Nanobody variants against the RafR helix-turn-helix domain

The target is the AraC/XylS-type helix-turn-helix domain of RafR, the raffinose operon regulator of Pediococcus pentosaceus. The site of interest is a mostly helical surface with adjoining loops.

Target sequence: NLAVSYLQENYSTGCTIMDLCHYLNLSRSYLYTLFKTHANTSPQKLLTKLRLEDAKQRLSTSNNSVQSIANMVGYKDSFTFSKAFKRYSGASPSYYRKS

Starting binder, a 126-residue nanobody: QVQLQESGGGLVQAGGSLRLSCAASGRSLSDFENGWYRQAPGKEREFVATINRRGATNYADSVKGRFTISRDNAKNTVYLQMNSLKPEDTAVYYCAAIAFTDEYLDDYDDGPTMYWGQGTQVTVSS

The two are predicted to dock like this:
């Protein structure tokens, strides 16, 4: 639960799963096992979900550029963001905004 | 490629102690997180202990306070000190070297790559 709260509070800051492991003083393999056992997911999948669901909201409710939204939700560059968004949502950020 | 060889298992009376060793070759254990897992007959392999690359340790609740994982990077060996053994600890114990790659930090994670040893039998008699 501390892991989920940390990701919920920090996903937009560019945090990594390594940062989460350091915060909790846990090995990465143990953290992964806890997520698979208790939630059938991984820490990275949750982080990605938090970021991209926020991005969907921002694409729908604002005129901010794709690059700005990428940075707002925790991606360092818009190319990586756009690839992740398309994989997650099925469409590029620009197309998603128009639909 | 890393090869792992466990040793130190055997038969011990309840309340006794054993120290398992896992010698690695082919690659340095410092490139991995390391762990011990165990499998009792008819059961799934279960987590026992891990040590990450910086030395932080985690344990299954059933072994906390009794088992200690440690690593000697100079000897390329990871250890499991098992004290206050119970019949429930009877199992084959497996050493693991556990890899995550940095390129998975920005994308979906398929999980770690697990490298396993052959296992060493620990039998605790009542």
């Amino acid at each position: 639960n501390l892991a989920v709260s940390y990701l919920q509070e920090n996903y937009s800051t560019g945090c990594t799963i390594m940062d989460l492991c350091h915060y909790l003083n846990l090995s990465r393999s143990y953290l992964y096992t806890l997520f698979k056992t208790h939630a059938n997911t991984s820490p990275q999948k949750l982080l990605t979900k938090l970021r991209l669901e926020d991005a969907k909201q921002r694409l729908s409710t604002s005129n901010n550029s794709v690059q700005s939204i990428a940075n707002m939700v925790g991606y360092k560059d818009s190319f990586t963001f756009s690839k992740a968004f398309k994989r997650y949502s099925g469409a590029s950020p620009s197309y998603y905004r128009k639909s | 490629q890393v090869q792992l060889q466990e040793s130190g298992g055997g038969l011990v009376q309840a309340g006794g102690s054993l120290r398992l060793s896992c010698a690695a070759s082919g690659r340095s254990l410092s490139d991995f997180e390391n762990g011990w897992y165990r499998q009792a007959p008819g059961k799934e392999r279960e987590f026992v202990a891990t040590i990450n690359r910086r030395g932080a340790t985690n344990y299954a609740d059933s072994v906390k306070g009794r088992f200690t994982i440690s690593r000697d990077n100079a000897k390329n060996t990871v250890y499991l000190q098992m004290n206050s053994l119970k019949p429930e600890d009877t199992a084959v114990y497996y050493c693991a070297a556990i890899a995550f790659t940095d390129e998975y930090l920005d994308d979906y994670d398929d999980g770690p790559t697990m490298y396993w040893g052959q296992g060493t039998q620990v039998t605790v008699s009542s």

The site includes target loop residues N25, L26 and S27, the helical residues R28, S29, Y30 and Y32, and further helical positions such as Q44, K45, K83 and R87. Numbering is sequential along each chain and follows no antibody scheme. All structures and binding effects here are computed, not measured. Each step mutates the template, meaning the best design so far.

1. Predicted binding after F100E/D107N/Y108W is as poor as that of the starting design. These CDR3 mutations replace a ring with an acid, neutralize an aspartate and enlarge an aromatic side chain. Neither binder can be placed reliably on the target, so there are no contacts to compare, and the start remains the template.

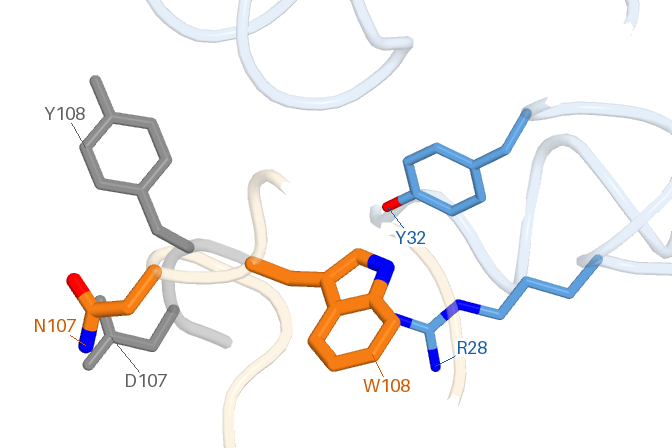
Binder mutations Y108W and D107N near target R28 and Y32, with the old binder laid onto the new pose, old side chains in gray, new ones in orange and target residues in blue. These views use one predicted model apiece and draw its polar contacts as dashes; the text follows the consensus of the predictions, so the two can differ.

2. Taken alone, the F100L variant is expected to bind just as poorly as the template. Leucine keeps this CDR3 position hydrophobic while removing the ring. The binder's placement stays uncertain, and the mutation is dropped.

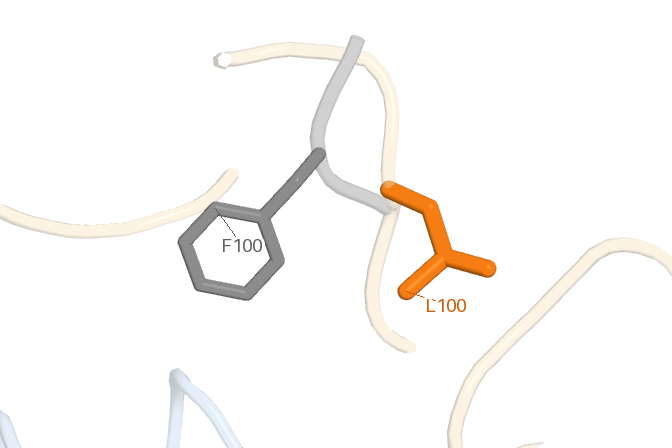
Binder mutation F100L, with the old binder laid onto the new pose and no target residue near enough to draw.

3. D107Y leaves the nanobody an equally poor binder in the prediction. Exchanging a CDR3 acid for a large aromatic side chain yields no dependable binding mode, so the template keeps D107.

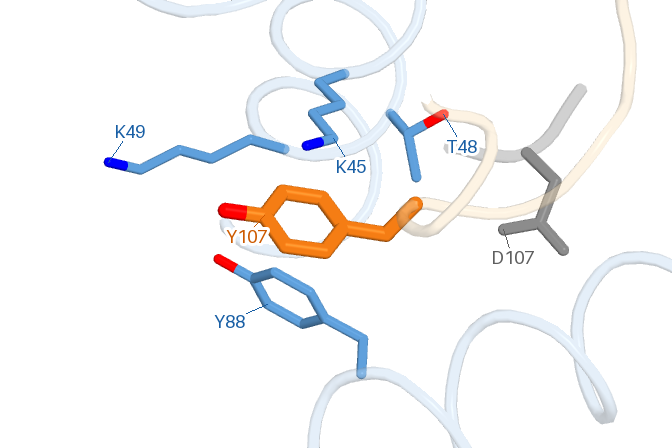
Binder mutation D107Y near target K45, T48, K49 and Y88, with the old binder laid onto the new pose.

4. Computed binding after E33Q/L105D/Y108D is on par with that of the template, and still poor. CDR1 loses a negative charge, while CDR3 gains acids in place of a leucine and a tyrosine. No trustworthy interface appears, and the set is not kept.

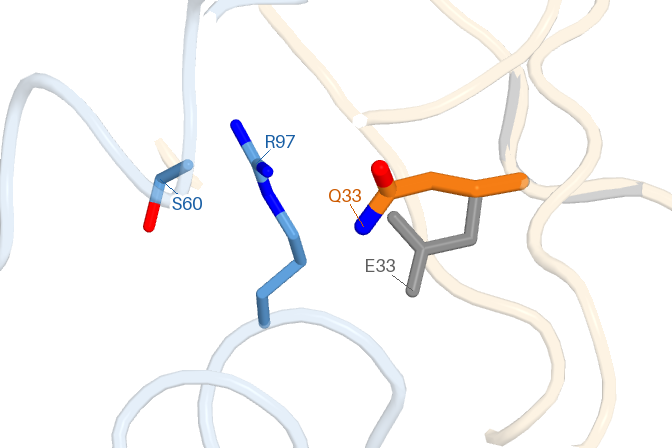
Binder mutation E33Q near target S60 and R97, with the old binder laid onto the new pose.

5. Modelled binding after N52T/N58S/Y108D is the same as before. Both CDR2 asparagines become small hydroxyl residues, and a CDR3 ring becomes an acid. The binder still finds no convincing position, so the template stands.

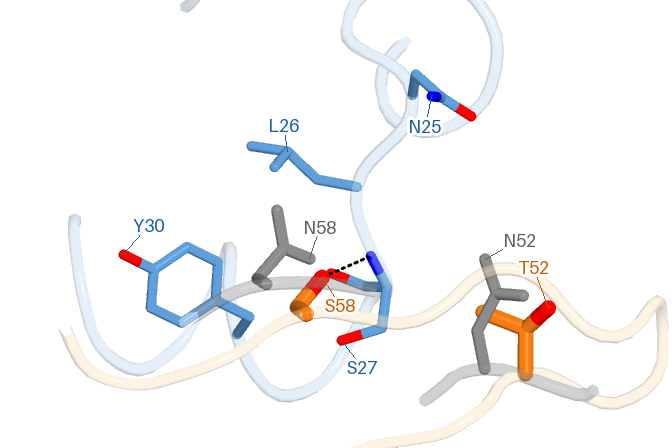
Binder mutations N58S and N52T with target N25, L26, S27 and Y30.

6. Taken alone, the A56T variant is predicted to bind more tightly than the template. The binder now has a credible pose, in which T56 of CDR2 rests against target N25 and L26. Threonine adds a methyl and a hydroxyl, which may suit a loop that is partly polar and partly hydrophobic. This variant becomes the template.

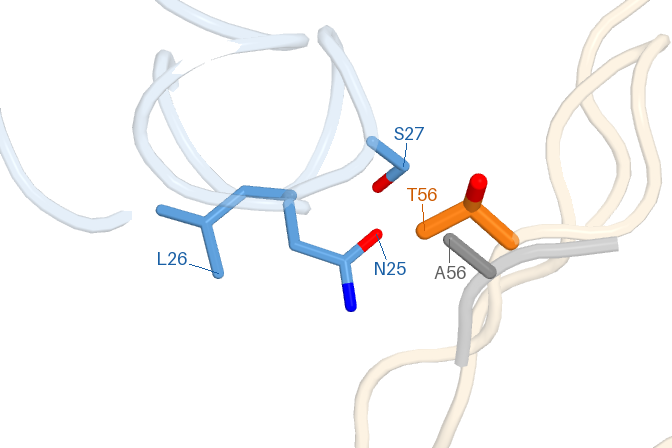
Binder mutation A56T beside target N25, L26 and S27.

7. R54I/F100Y/L105D leaves the nanobody a far weaker binder by computation. In the template, R54 of CDR2 hydrogen-bonds to target H22, while in CDR3, F100 lies against target R28 and S29, and L105 against target R87. The variant has no reliable pose. Isoleucine cannot supply the arginine's hydrogen bond, and the other mutations make packing side chains more polar, but their shares of the loss cannot be separated. None is kept.

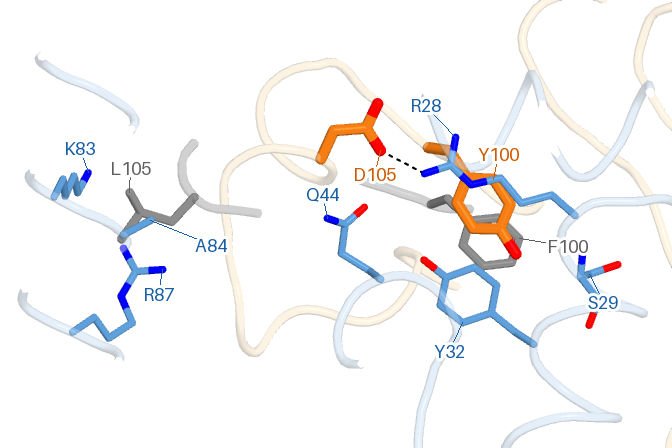
Binder mutations F100Y and L105D with target residues including R28, S29 and R87.

8. Predicted binding after D107T is slightly better than that of the template. D107 of CDR3 packs against target R87 and forms a salt bridge with it, whereas threonine only grazes target Q44, T48 and R87. The contacts do not explain the small gain. T107 is carried forward.

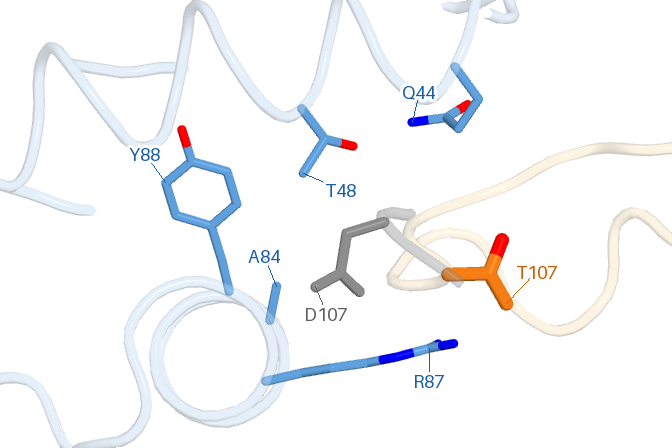
Binder mutation D107T with target Q44, T48, A84, R87 and Y88.

9. Computed binding after T56V/N58S/Y108D is far weaker. In the template, T56 sits against target N25 and L26, and Y108 against target R87. Binder N58 contacts target L26 and Y30 and hydrogen-bonds to the backbone and side chain of target S27. The mutations remove the hydroxyl at 56, shorten 58 and put an acid at 108, and the pose is no longer dependable. This step cannot single out a cause, and the template is unchanged.

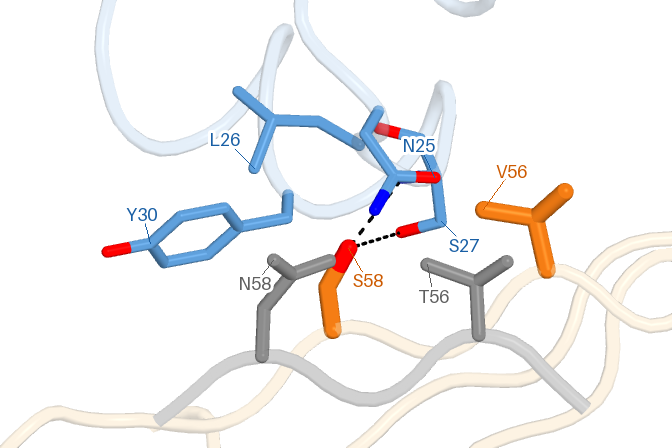
Binder mutations N58S and T56V with target N25, L26, S27 and Y30.

10. On its own, the N58F variant is expected to bind far less tightly than the template. Phenylalanine cannot reproduce the asparagine's hydrogen bonds to target S27, and its ring may be too large for the space beside target L26 and Y30. The binder loses its defined placement, suggesting that this position needs a compact polar side chain. The mutation is discarded.

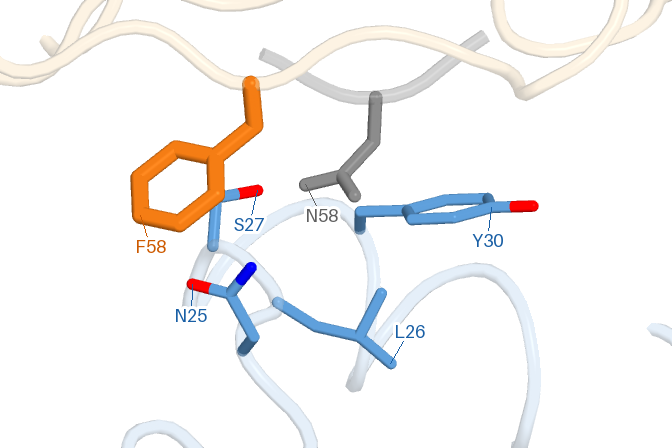
Binder mutation N58F beside target N25, L26, S27 and Y30.

11. N52S/D106G/G111R leaves the nanobody a stronger binder in the prediction. Binder residue 52 lies against target S27 before and after. In CDR3, D106 has no consistent partner, while G106 brushes target T80, A84 and R87. Binder R111 packs against target Y32, which glycine hardly reaches, although it also brings a like charge near target K36. Elsewhere, binder D110 gains a hydrogen bond to the backbone of target Q44. The added contacts may outweigh the repulsion, but no mutation is isolated. All three enter the template.

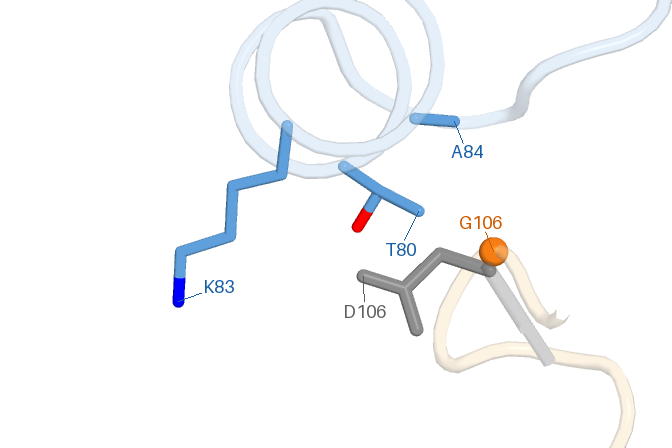
Binder mutation D106G near target T80, K83 and A84.

12. Modelled binding after G106D is about on par with that of the template. In place of glycine's light contacts, aspartate forms salt bridges with target R51 and K76 and leans on target Y75. Binder T50 and L105 gain packing with target Y30 and T16, respectively, and the salt bridge to target R28 passes from binder E103 to D102. Binder Y108, however, loses its backbone hydrogen bond with target K45 and its contact with target Y88. Gains and losses appear to cancel, and the template keeps G106.

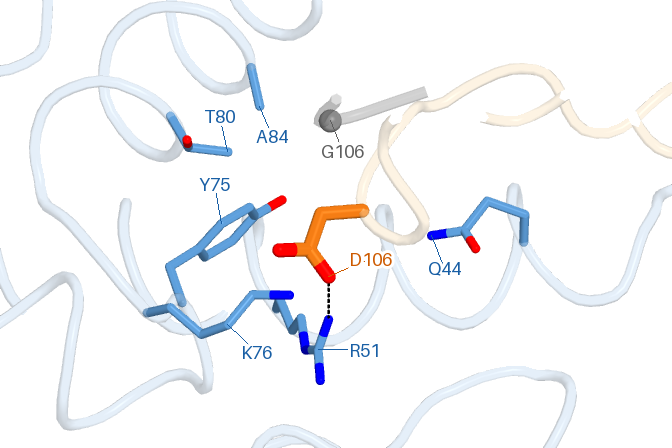
Binder mutation G106D with target residues including R51, Y75 and K76.

13. Predicted binding after T50S is about the same. T50 of CDR2 only skims target S27, S29 and Y30, whereas serine hydrogen-bonds to S27. CDR3 contacts also shift: binder E103 hydrogen-bonds to target T16, and binder L105 meets target K76. Binder Y108 gains target R87 but gives up target Y88 and the backbone bond to target K45. This looks like an even exchange, and T50 stays.

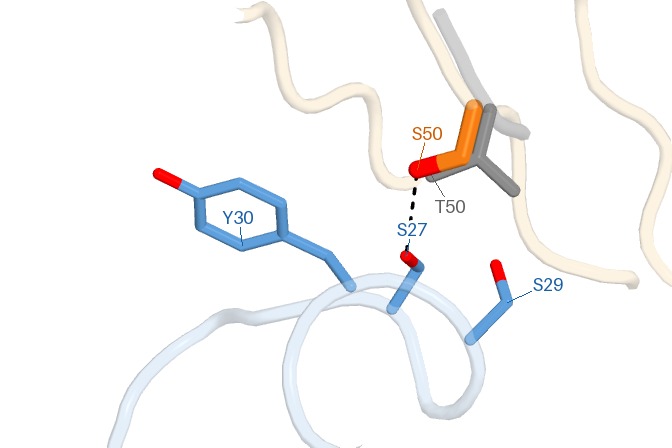
Binder mutation T50S beside target S27, S29 and Y30.

14. Taken as a whole, the N58S/G106D/Y108D variant is predicted to bind more tightly than the template. Binder S58 retains the hydrogen bond to the target S27 backbone and the contact with target Y30. Binder D106 now packs and forms a salt bridge with target K83, and makes a backbone hydrogen bond to target R87. Binder D108 lies against target Q44, K45 and T48, without the tyrosine's backbone bond to K45 or its contact with target Y88. Binder Y104 gains contact with target Q44, while binder E103 and D110 lose salt bridges to target R28 and binder R111 leaves target Y32. The added acids plausibly suit this basic surface, and the set is kept. Because N58S and Y108D also occur in step 9, suspicion there falls on T56V, although the templates differ.

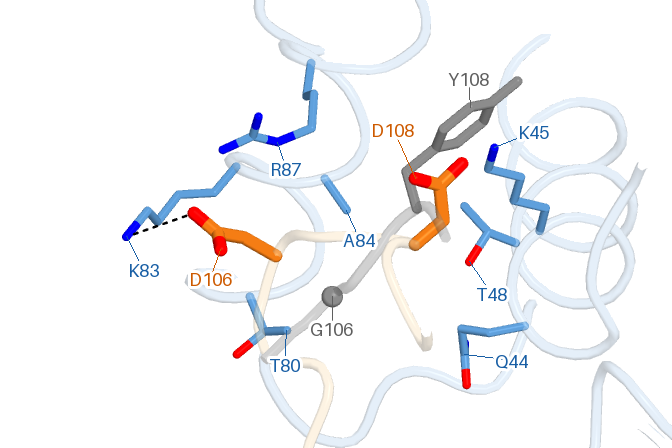
Binder mutations Y108D and G106D with target residues including Q44, K45, T48, K83 and R87.

The step 14 variant ranks highest, with far better predicted binding than the start and a moderately confident interface. It carries N52S/A56T/N58S/D107T/Y108D/G111R, with position 106 back at its starting aspartate.

Final sequence: QVQLQESGGGLVQAGGSLRLSCAASGRSLSDFENGWYRQAPGKEREFVATISRRGTTSYADSVKGRFTISRDNAKNTVYLQMNSLKPEDTAVYYCAAIAFTDEYLDTDDDRPTMYWGQGTQVTVSS

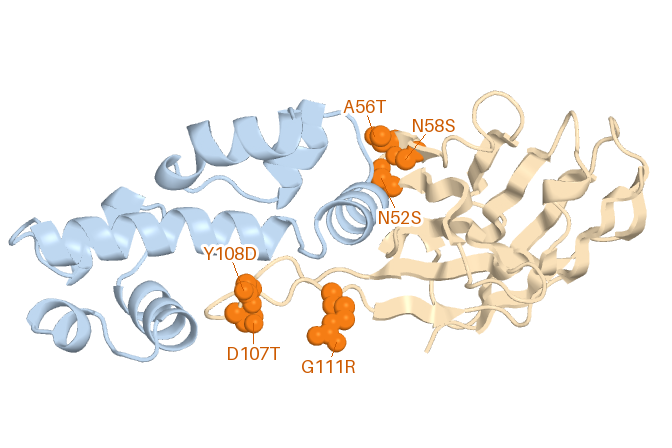
The whole final complex, with the target in pale blue, the binder in pale orange and side chains that differ from the start as orange spheres.

Against the target's N25 to S27 loop, the predictions favor compact polar CDR2 side chains: T50, S52, T56, and serine or asparagine at 58. Threonine at 56 has the clearest support as a single gain. Nearby, binder R54 hydrogen-bonds to target H22 and binder E33 to target R28 and S29. Hydrophobic binder residues supply packing, with framework F47 on target Y30, I98 and F100 around target S29, and P112 on target Y32. These supporting roles come from the modelled structure and are not individually established.

In CDR3, the predictions favor acids facing the target's basic and polar residues: D106 at K83, D108 beside Q44 and K45, and D110 at S42 and Q44. Binder Y104 adds a hydrogen bond to target R28. The preference for acids depends on context, since G106D alone changes little and removing the acid at 107 helps slightly. The predictions argue against a bulky hydrophobic residue at binder position 58. From combined mutations only, they also caution against losing the hydroxyl at 56 and against changing R54, F100 and L105 together.